# Fitting a minibinder to a polyketide cyclase

This site on a polyketide cyclase posed a mixed chemical problem. Tryptophans, prolines and small aliphatic residues lay beside charged and hydroxyl-bearing side chains, so a binder had to cover nonpolar surface without leaving polar groups stranded.

Target sequence: MSDIKEIANSFFEDCEVGKGWEVCKNYCLEDASFSSHAAPLLKTSTIEGYADWMQGVCSILPDCSYEIKSVTVDEDSKQVSFFAVFSGTHTEEGGPVPPTGLKGSVDYVYALEFSEDKIKHLTKIWNPHYFNKQIGWE

Starting minibinder, 65 residues: MPRVRRILFLQFGFPPPHIAEKIMRYFEENFGDDVDDLSDEEIEEIIEELEEKFAEDDEDYAALR

Predicted complex (target, then binder):
């Protein structure tokens, strides 16, 4: 029961501060998949691609942080889901526009599916327009 | 090319810097100021084609897709 929850928490902590695939791959199947309906990630189909993207986000928003509001485990389906808040301030170069200095935060859902003790799929759900508007990207 | 850069990052994510540079250079070299005559949808279609092309030739980039 708690094994996949513990693994999921460790993956979340490493991935959501932008440590990247080289750190995060240890929790995952080699071919672990990803999906999101959010525009910037519509064509990202692997956790490797997502982890690289998240590392890019954190390089541009170096104060990026999260607050986990709840964690839910479904033992029968081997899924762990997070309800969390992401926050960051746009202070670095390399994004879609020059640094804006603006801070934003957004609710998101992060659902992990397991095969045995390895992550096989991640789904991420949030409203990118809502966040982007706060930090001056839209 | 600020408009193309915004579309690239907001609709297609944060591509690796070398891929982003190739895409931006393509628009500079092939359109220049004429990019203002393209719709957002036309720019997106071109970006999609470029990403597919570059993934065929770049195994590290293909792995991220």
């Amino acid at each position: 029961m708690s094994d996949i929850k513990e693994i999921a928490n460790s993956f979340f902590e490493d991935c959501e501060v932008g440590k990247g695939w080289e750190v995060c791959k240890n929790y995952c199947l080699e071919d672990a998949s990803f999906s999101s309906h959010a525009a910037p990630l519509l064509k990202t189909s692997t956790i490797e691609g997502y982890a690289d993207w998240m590392q890019g986000v954190c390089s541009i928003l170096p104060d990026c942080s999260y607050e986990i509001k709840s964690v839910t485990v479904d033992e029968d389906s081997k899924q762990v889901s997070f309800f969390a808040v992401f926050s960051g301030t746009h202070t670095e170069e390399g994004g879609p526009v020059p640094p804006t200095g603006l801070k934003g935060s957004v609710d998101y859902v992060y659902a992990l599916e397991f095969s045995e003790d390895k992550i096989k799929h991640l789904t991420k759900i949030w409203n990118p327009h809502y966040f982007n508007k706060q930090i001056g990207w839209e | 090319m600020p408009r193309v850069r915004r579309i690239l990052f907001l609709q297609f994510g944060f591509p690796p810097p070398h891929i982003a540079e190739k895409i931006m250079r393509y628009f500079e070299e092939n359109f220049g100021d004429d990019v203002d005559d393209l719709s957002d949808e036309e720019i997106e279609e071109i970006i999609e084609e470029l990403e597919e092309k570059f993934a065929e030739d770049d195994e590290d980039y293909a792995a991220l897709r």

All structures and outcomes here were computed rather than measured, and remain plausible but untested predictions. A script made each variant from the best design so far, called the template.

## The first helix, its loop and the C-terminus

Variant 1 was Q11L/E48K/R65Y. Binder Q11 had grazed target A39 and P40, binder E48 had formed a salt bridge with target K43, and the R65 backbone had hydrogen-bonded to target S45. Predicted affinity was severely compromised, and the starting design stayed the template. No reliable pose emerged. Placing a lysine opposite target K43 may have turned attraction into repulsion, although that substitution was not tested alone.

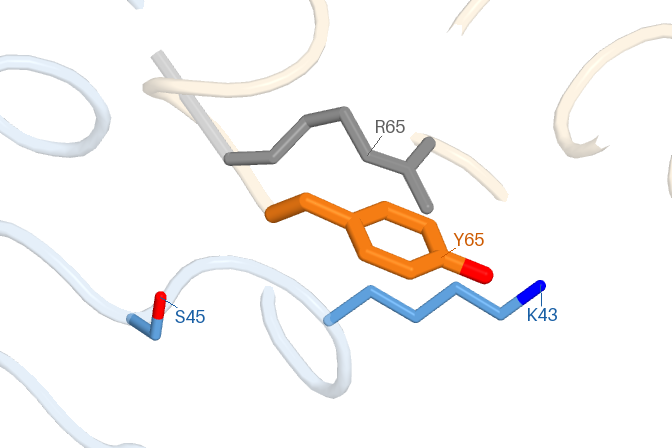
R65Y beside target K43 and S45, with the old side chain gray, the new one orange and target residues blue. In every panel, a dashed line is a polar contact in that particular model; the text follows the consensus of the predictions, so the two can differ.

Variant 2 was F14P/E48D/A63K. F14, in the binder loop after helix 1, had covered target W53, G56, V57, I60 and W137. Binder E48 had paired with target K43, and A63 had brushed target T46 and E48. Computed affinity stood above the template's, and all three substitutions were carried forward. P14 still covered target W53, G56 and V57, while binder F9 took over I60 and W137, and the binder's F12 backbone gained a hydrogen bond to W53. D48 kept the salt bridge, and K63 paired with target E48 and bonded through its backbone to T46. A stiffer loop or the added charge pair could each have helped.

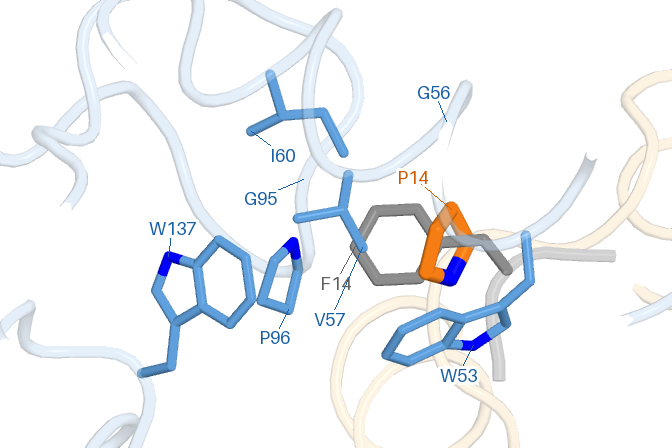
F14P with target W53, G56, V57, I60 and W137.

Variant 3 was P2M/P14L. Binder P2 had made no lasting contact, and P14 had rested on target W53, G56 and V57. Carrying this pair, the binder was predicted to bind worse than the template. M2 skimmed target P96 and L14 reached target I60, but binder F9 lost I60 and W137, and F12 lost its bond to target W53. Leucine may have competed with F9 or relaxed the loop's shape.

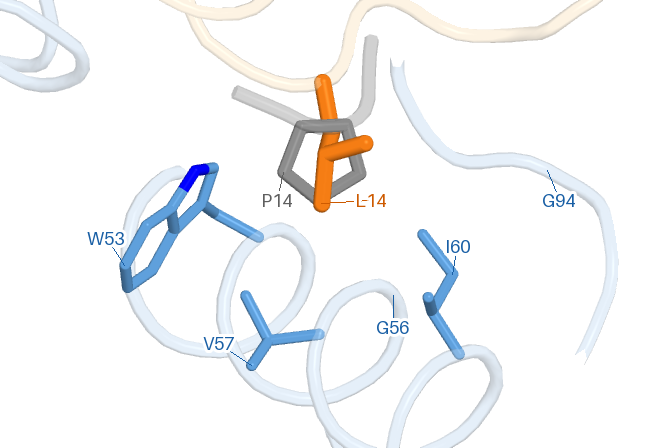
P14L with target W53, G56, V57 and I60.

## Helix 4 and the neighboring nonpolar patch

Variant 4 was P15I/E51D. Binder P15, in the loop, had no steady partner, while E51 on helix 4 had formed a salt bridge with target K43. In this mutant, modelled binding was greatly enhanced, and it became the template. I15 also lacked a partner, and D51 kept the bridge. Binder L10 regained a contact with target P96, and R65 traded bonds to the target's K43 and S45 backbone for one to T44. These modest shifts did not explain so large a gain.

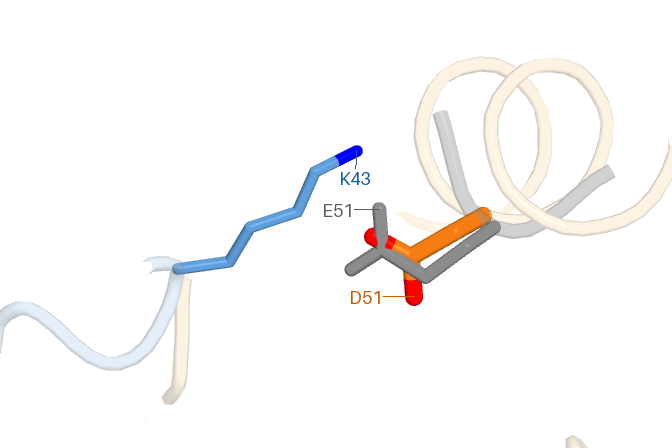
E51D with target K43.

Variant 5 was L10V/Q11F/D51Y. Binder L10 had lain against target P96, W137 and E138, Q11 had grazed A39 and P40, and D51 had paired with K43. Judged against the template, the variant's predicted hold was far looser. It could not be placed reliably on the target. Valine's shorter reach and weaker helix preference, added bulk at 11 and the missing carboxylate were all possible causes.

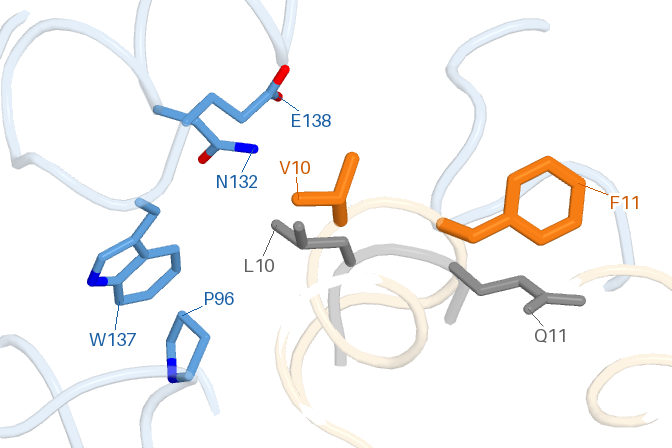
L10V and Q11F with target P96, N132, W137 and E138.

Variant 6 was R6V/F9H/D48S. Binder R6 had touched target P96 and hydrogen-bonded to the W137 backbone. F9 had spanned target I60, G95, P96 and W137, and D48 had paired with K43. Expected affinity was heavily compromised. V6 retained only P96, H9 lost I60, and S48 had no steady partner. Binder L10 also left target P96 and W137. The smaller, more polar ring probably suited the nonpolar patch poorly, while valine and serine could not replace the lost hydrogen bond and salt bridge.

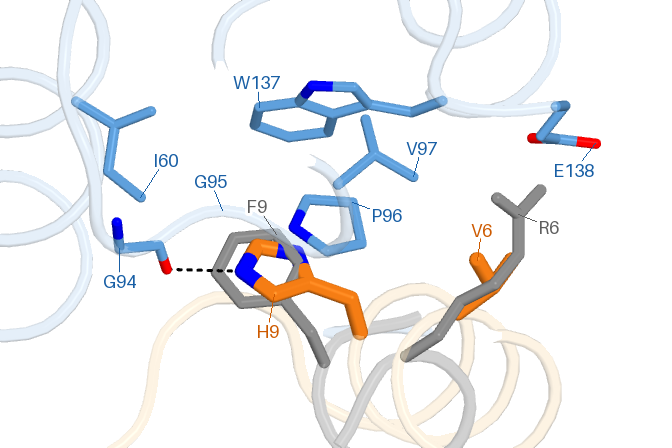
F9H and R6V with target I60, G95, P96 and W137.

Variant 7 was F12K/L64A/R65A. Binder F12 had leaned on target K43, with its backbone bonded to W53. L64 had covered target E48 and G49 and bonded to the S45 backbone, while R65 had engaged K43, T44 and S45. Predicted affinity stood far below the template's. The alanines made only backbone hydrogen bonds. K12 kept the W53 bond but brought positive charge near target K43, which lost its bridge to binder D51. Both repulsion and reduced C-terminal packing may have contributed.

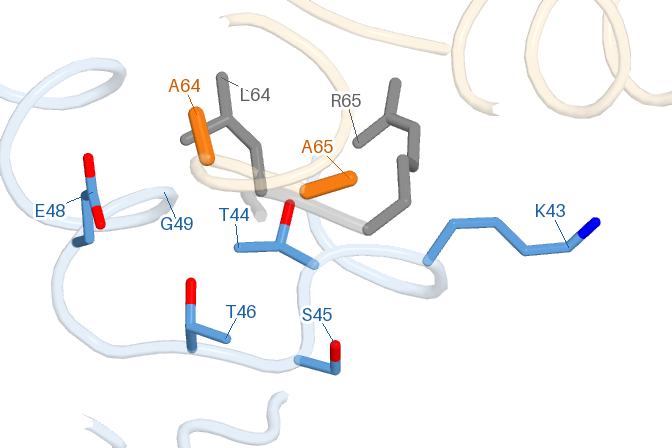
L64A and R65A with target K43, T44, S45, T46, E48 and G49.

Variant 8 was Q11A/P14F/D48E. Binder Q11 had lightly touched target A39 and P40, P14 had covered W53, G56 and V57, and D48 had paired with K43. With these substitutions, the binder was expected to bind much worse than the template. A11 kept the light contact, but F14 lay against target P40, K43 and T44 instead of W53. Binder E48 had no steady partner, and F12 lost target K43 and W53. The large ring seemed to rearrange the loop: restoring two starting residues had not restored their starting contacts.

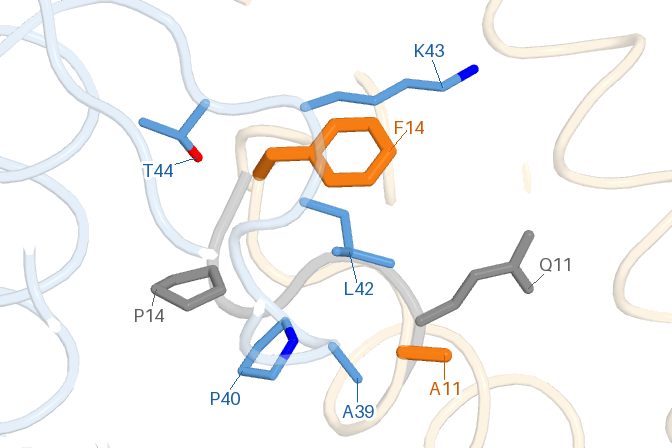
P14F and Q11A with target A39, P40, K43 and T44, the old binder laid onto the new pose.

Variant 9 was R6F/P14W/R65D. Binder R6 had engaged target P96 and W137, P14 the W53 patch, and R65 the stretch from K43 to S45. The mutant's computed binding was sharply diminished. Without a dependable pose, the cause stayed uncertain. Tryptophan may have been too large for the loop, and both arginine replacements removed side-chain hydrogen-bond donors.

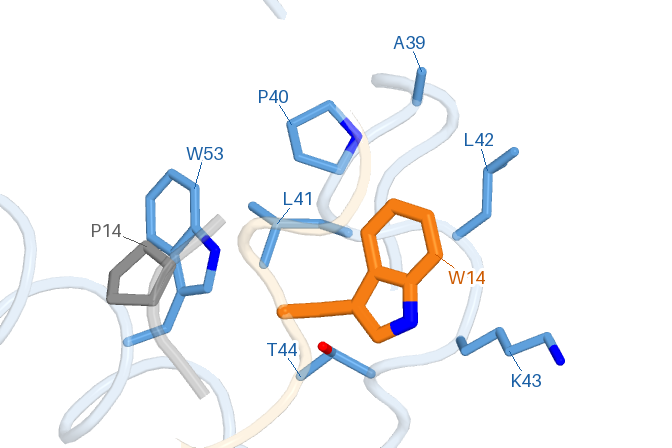
P14W with target P40, K43, T44 and W53, the variant laid onto the template's pose.

Variant 10 was A20V/E52D/F54Y. Binder A20 on helix 2 and F54 on helix 4 had made no steady target contact, and E52 had only brushed target K43. Relative to the template, the predicted hold was firmer, and this variant became the new template. Binder D52 formed a salt bridge with K43, joining D48 and D51, while V20 and Y54 remained without partners. The shorter acid perhaps placed its charge better, though indirect effects of the other substitutions could not be excluded.

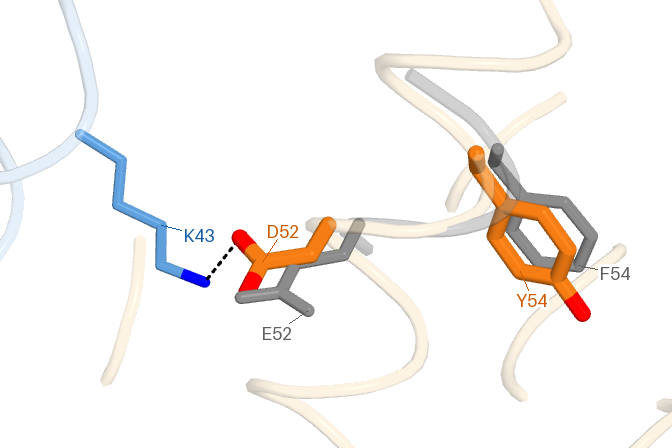
E52D and F54Y with target K43.

## Around the target's tryptophans and K43 loop

Variant 11 was R6Y/L10F/R65M. Binder R6 had rested on target P96, and L10 on P96 and W137. R65 had lain along target K43 and hydrogen-bonded to T44 and S45. Modelled affinity was badly compromised, and no convincing complex formed. The new aromatic rings may have crowded helix 1 against the target, and methionine lacked arginine's hydrogen-bonding tip.

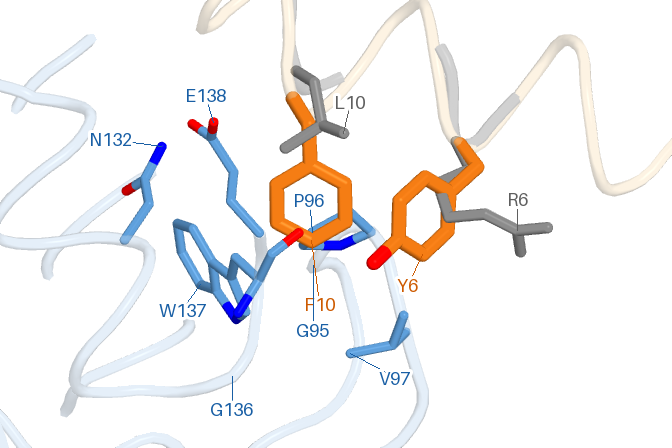
L10F and R6Y with target P96, V97, W137 and E138, the variant laid onto the template's pose.

Variant 12 was F12L/H18N/D51E. Binder F12 had contacted target K43 and W53, H18 on helix 2 had no steady partner, and D51 had paired with K43. Predicted affinity stood below the template's. L12 kept the backbone bond to W53 but no longer lay against K43, and E51 kept the salt bridge. Binder R65 lost target T44 and brought its charge close to K43. The missing ring may have mattered, as may the longer acid, which would agree with variant 4.

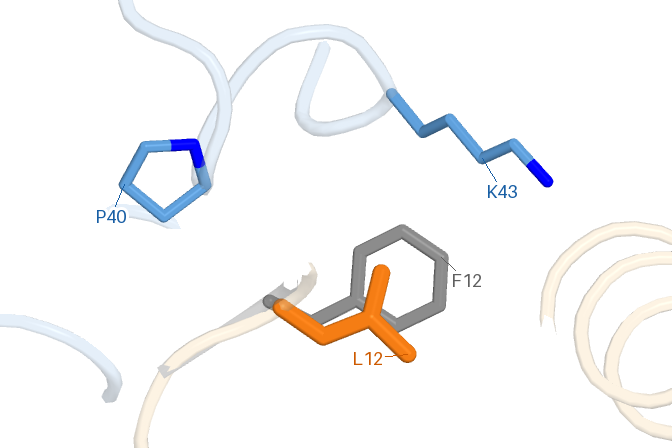
F12L with target P40 and K43.

Variant 13 was F9I/P14F/D52W. Binder F9 had spanned target I60, G95, P96 and W137, P14 had covered the W53 patch, and binder D52 had paired with target K43. Carrying these substitutions, the binder was predicted to bind far worse. I9 reached only G95 and P96, F14 scarcely met W53, and W52 had no steady partner. Binder D51 also lost its salt bridge, and F12 its backbone bond. The nonpolar and charged regions appeared to have weakened together.

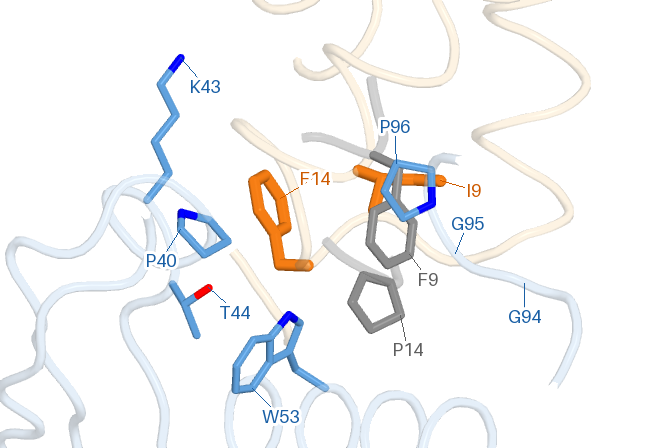
F9I and P14F with target P40, K43, W53, G95 and P96.

Variant 14 was G13Y/R65Y. Binder G13, in the loop, had skimmed target P40 and W53, and R65 had engaged K43, T44 and S45. The mutant's expected binding was greatly diminished, with no trustworthy pose to inspect. Glycine may have allowed a turn or close approach that tyrosine could not, but the loss of R65 was an equally possible cause.

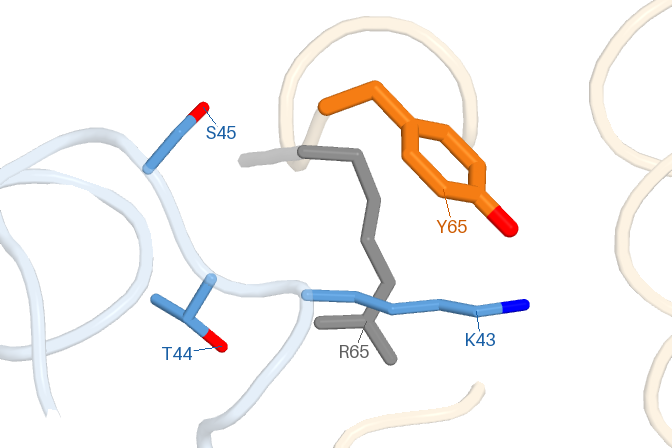
R65Y with target K43, T44 and S45.

Variant 15 was F9L/F12H/P14N. Binder F9 had contacted target I60, G95, P96 and W137, F12 had engaged K43 and W53, and P14 had covered W53, G56 and V57. Against the template, the modelled hold was much looser. L9 kept only P96, H12 stayed on K43 but lost the W53 bond, and N14 touched W53 and bonded to target T44, which binder R65 released. Reduced nonpolar coverage and a more flexible loop probably outweighed the new polar contacts.

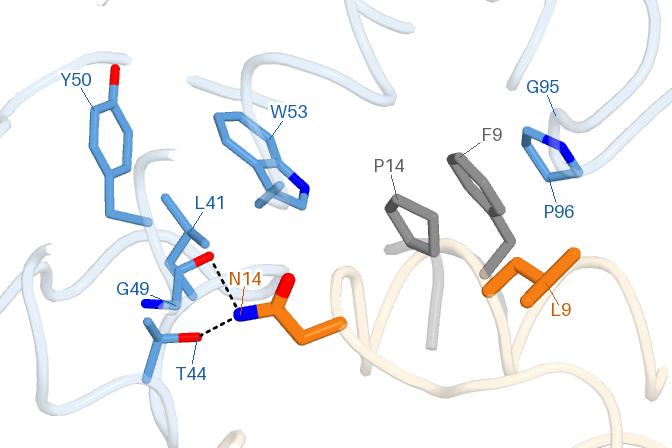
P14N and F9L with target T44, W53, G95 and P96, the old binder laid onto the new pose.

Variant 16 was F9I/L10F. Both original binder residues had touched target P96 and W137, with F9 also reaching I60 and G95. Predicted affinity was severely compromised, and the binder found no reliable placement. Since both positions stayed hydrophobic, side-chain shape and the location of the ring seemed to matter more than hydrophobicity alone.

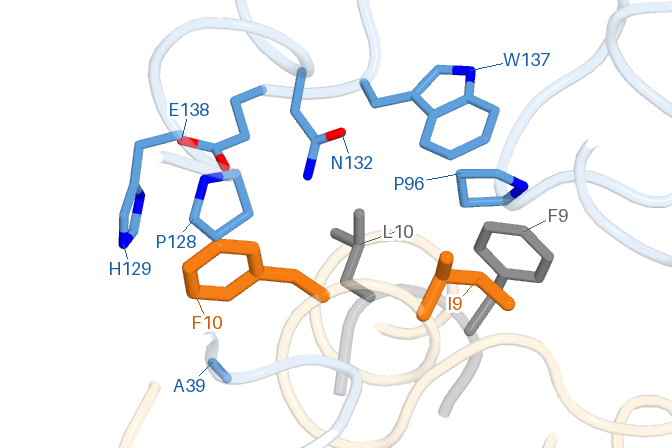
L10F and F9I with target P96, N132, W137 and E138.

## The whole interface

The best design was variant 10, which carried F14P/P15I/A20V/E48D/E51D/E52D/F54Y/A63K relative to the start. Its interface was confidently modelled, and its predicted binding was far better than the starting design's.

Final sequence: MPRVRRILFLQFGPIPPHIVEKIMRYFEENFGDDVDDLSDEEIEEIIDELDDKYAEDDEDYAKLR

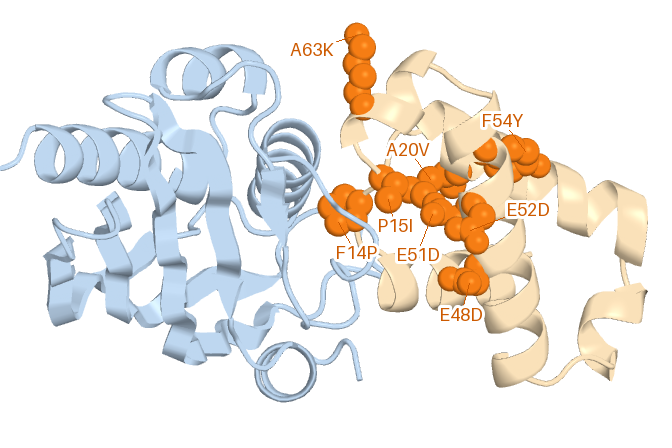
The whole final complex, with the target pale blue, the binder pale orange and side chains that differ from the start as orange spheres.

The predictions favored a closely fitted nonpolar face on binder helix 1: phenylalanine at 9 across target I60, G95, P96 and W137, leucine at 10 on P96 and W137, and arginine at 6 along P96. In the following loop, they favored glycine at 13 and a compact, rigid proline at 14 over target W53, G56 and V57.

Around target K43, they favored binder phenylalanine at 12 and short acidic side chains at 48, 51 and 52. At the binder's C-terminus, they favored lysine at 63 opposite target E48, leucine at 64 over target E48 and G49, and arginine at 65 along K43 to S45.

Because substitutions always came in groups, each preference remained an inference. The predictions argued against bulky or polar replacements for binder P14, smaller side chains at 9, aromatic rings at 6 or 10, loss of R65, and removing acids or adding lysines near target K43.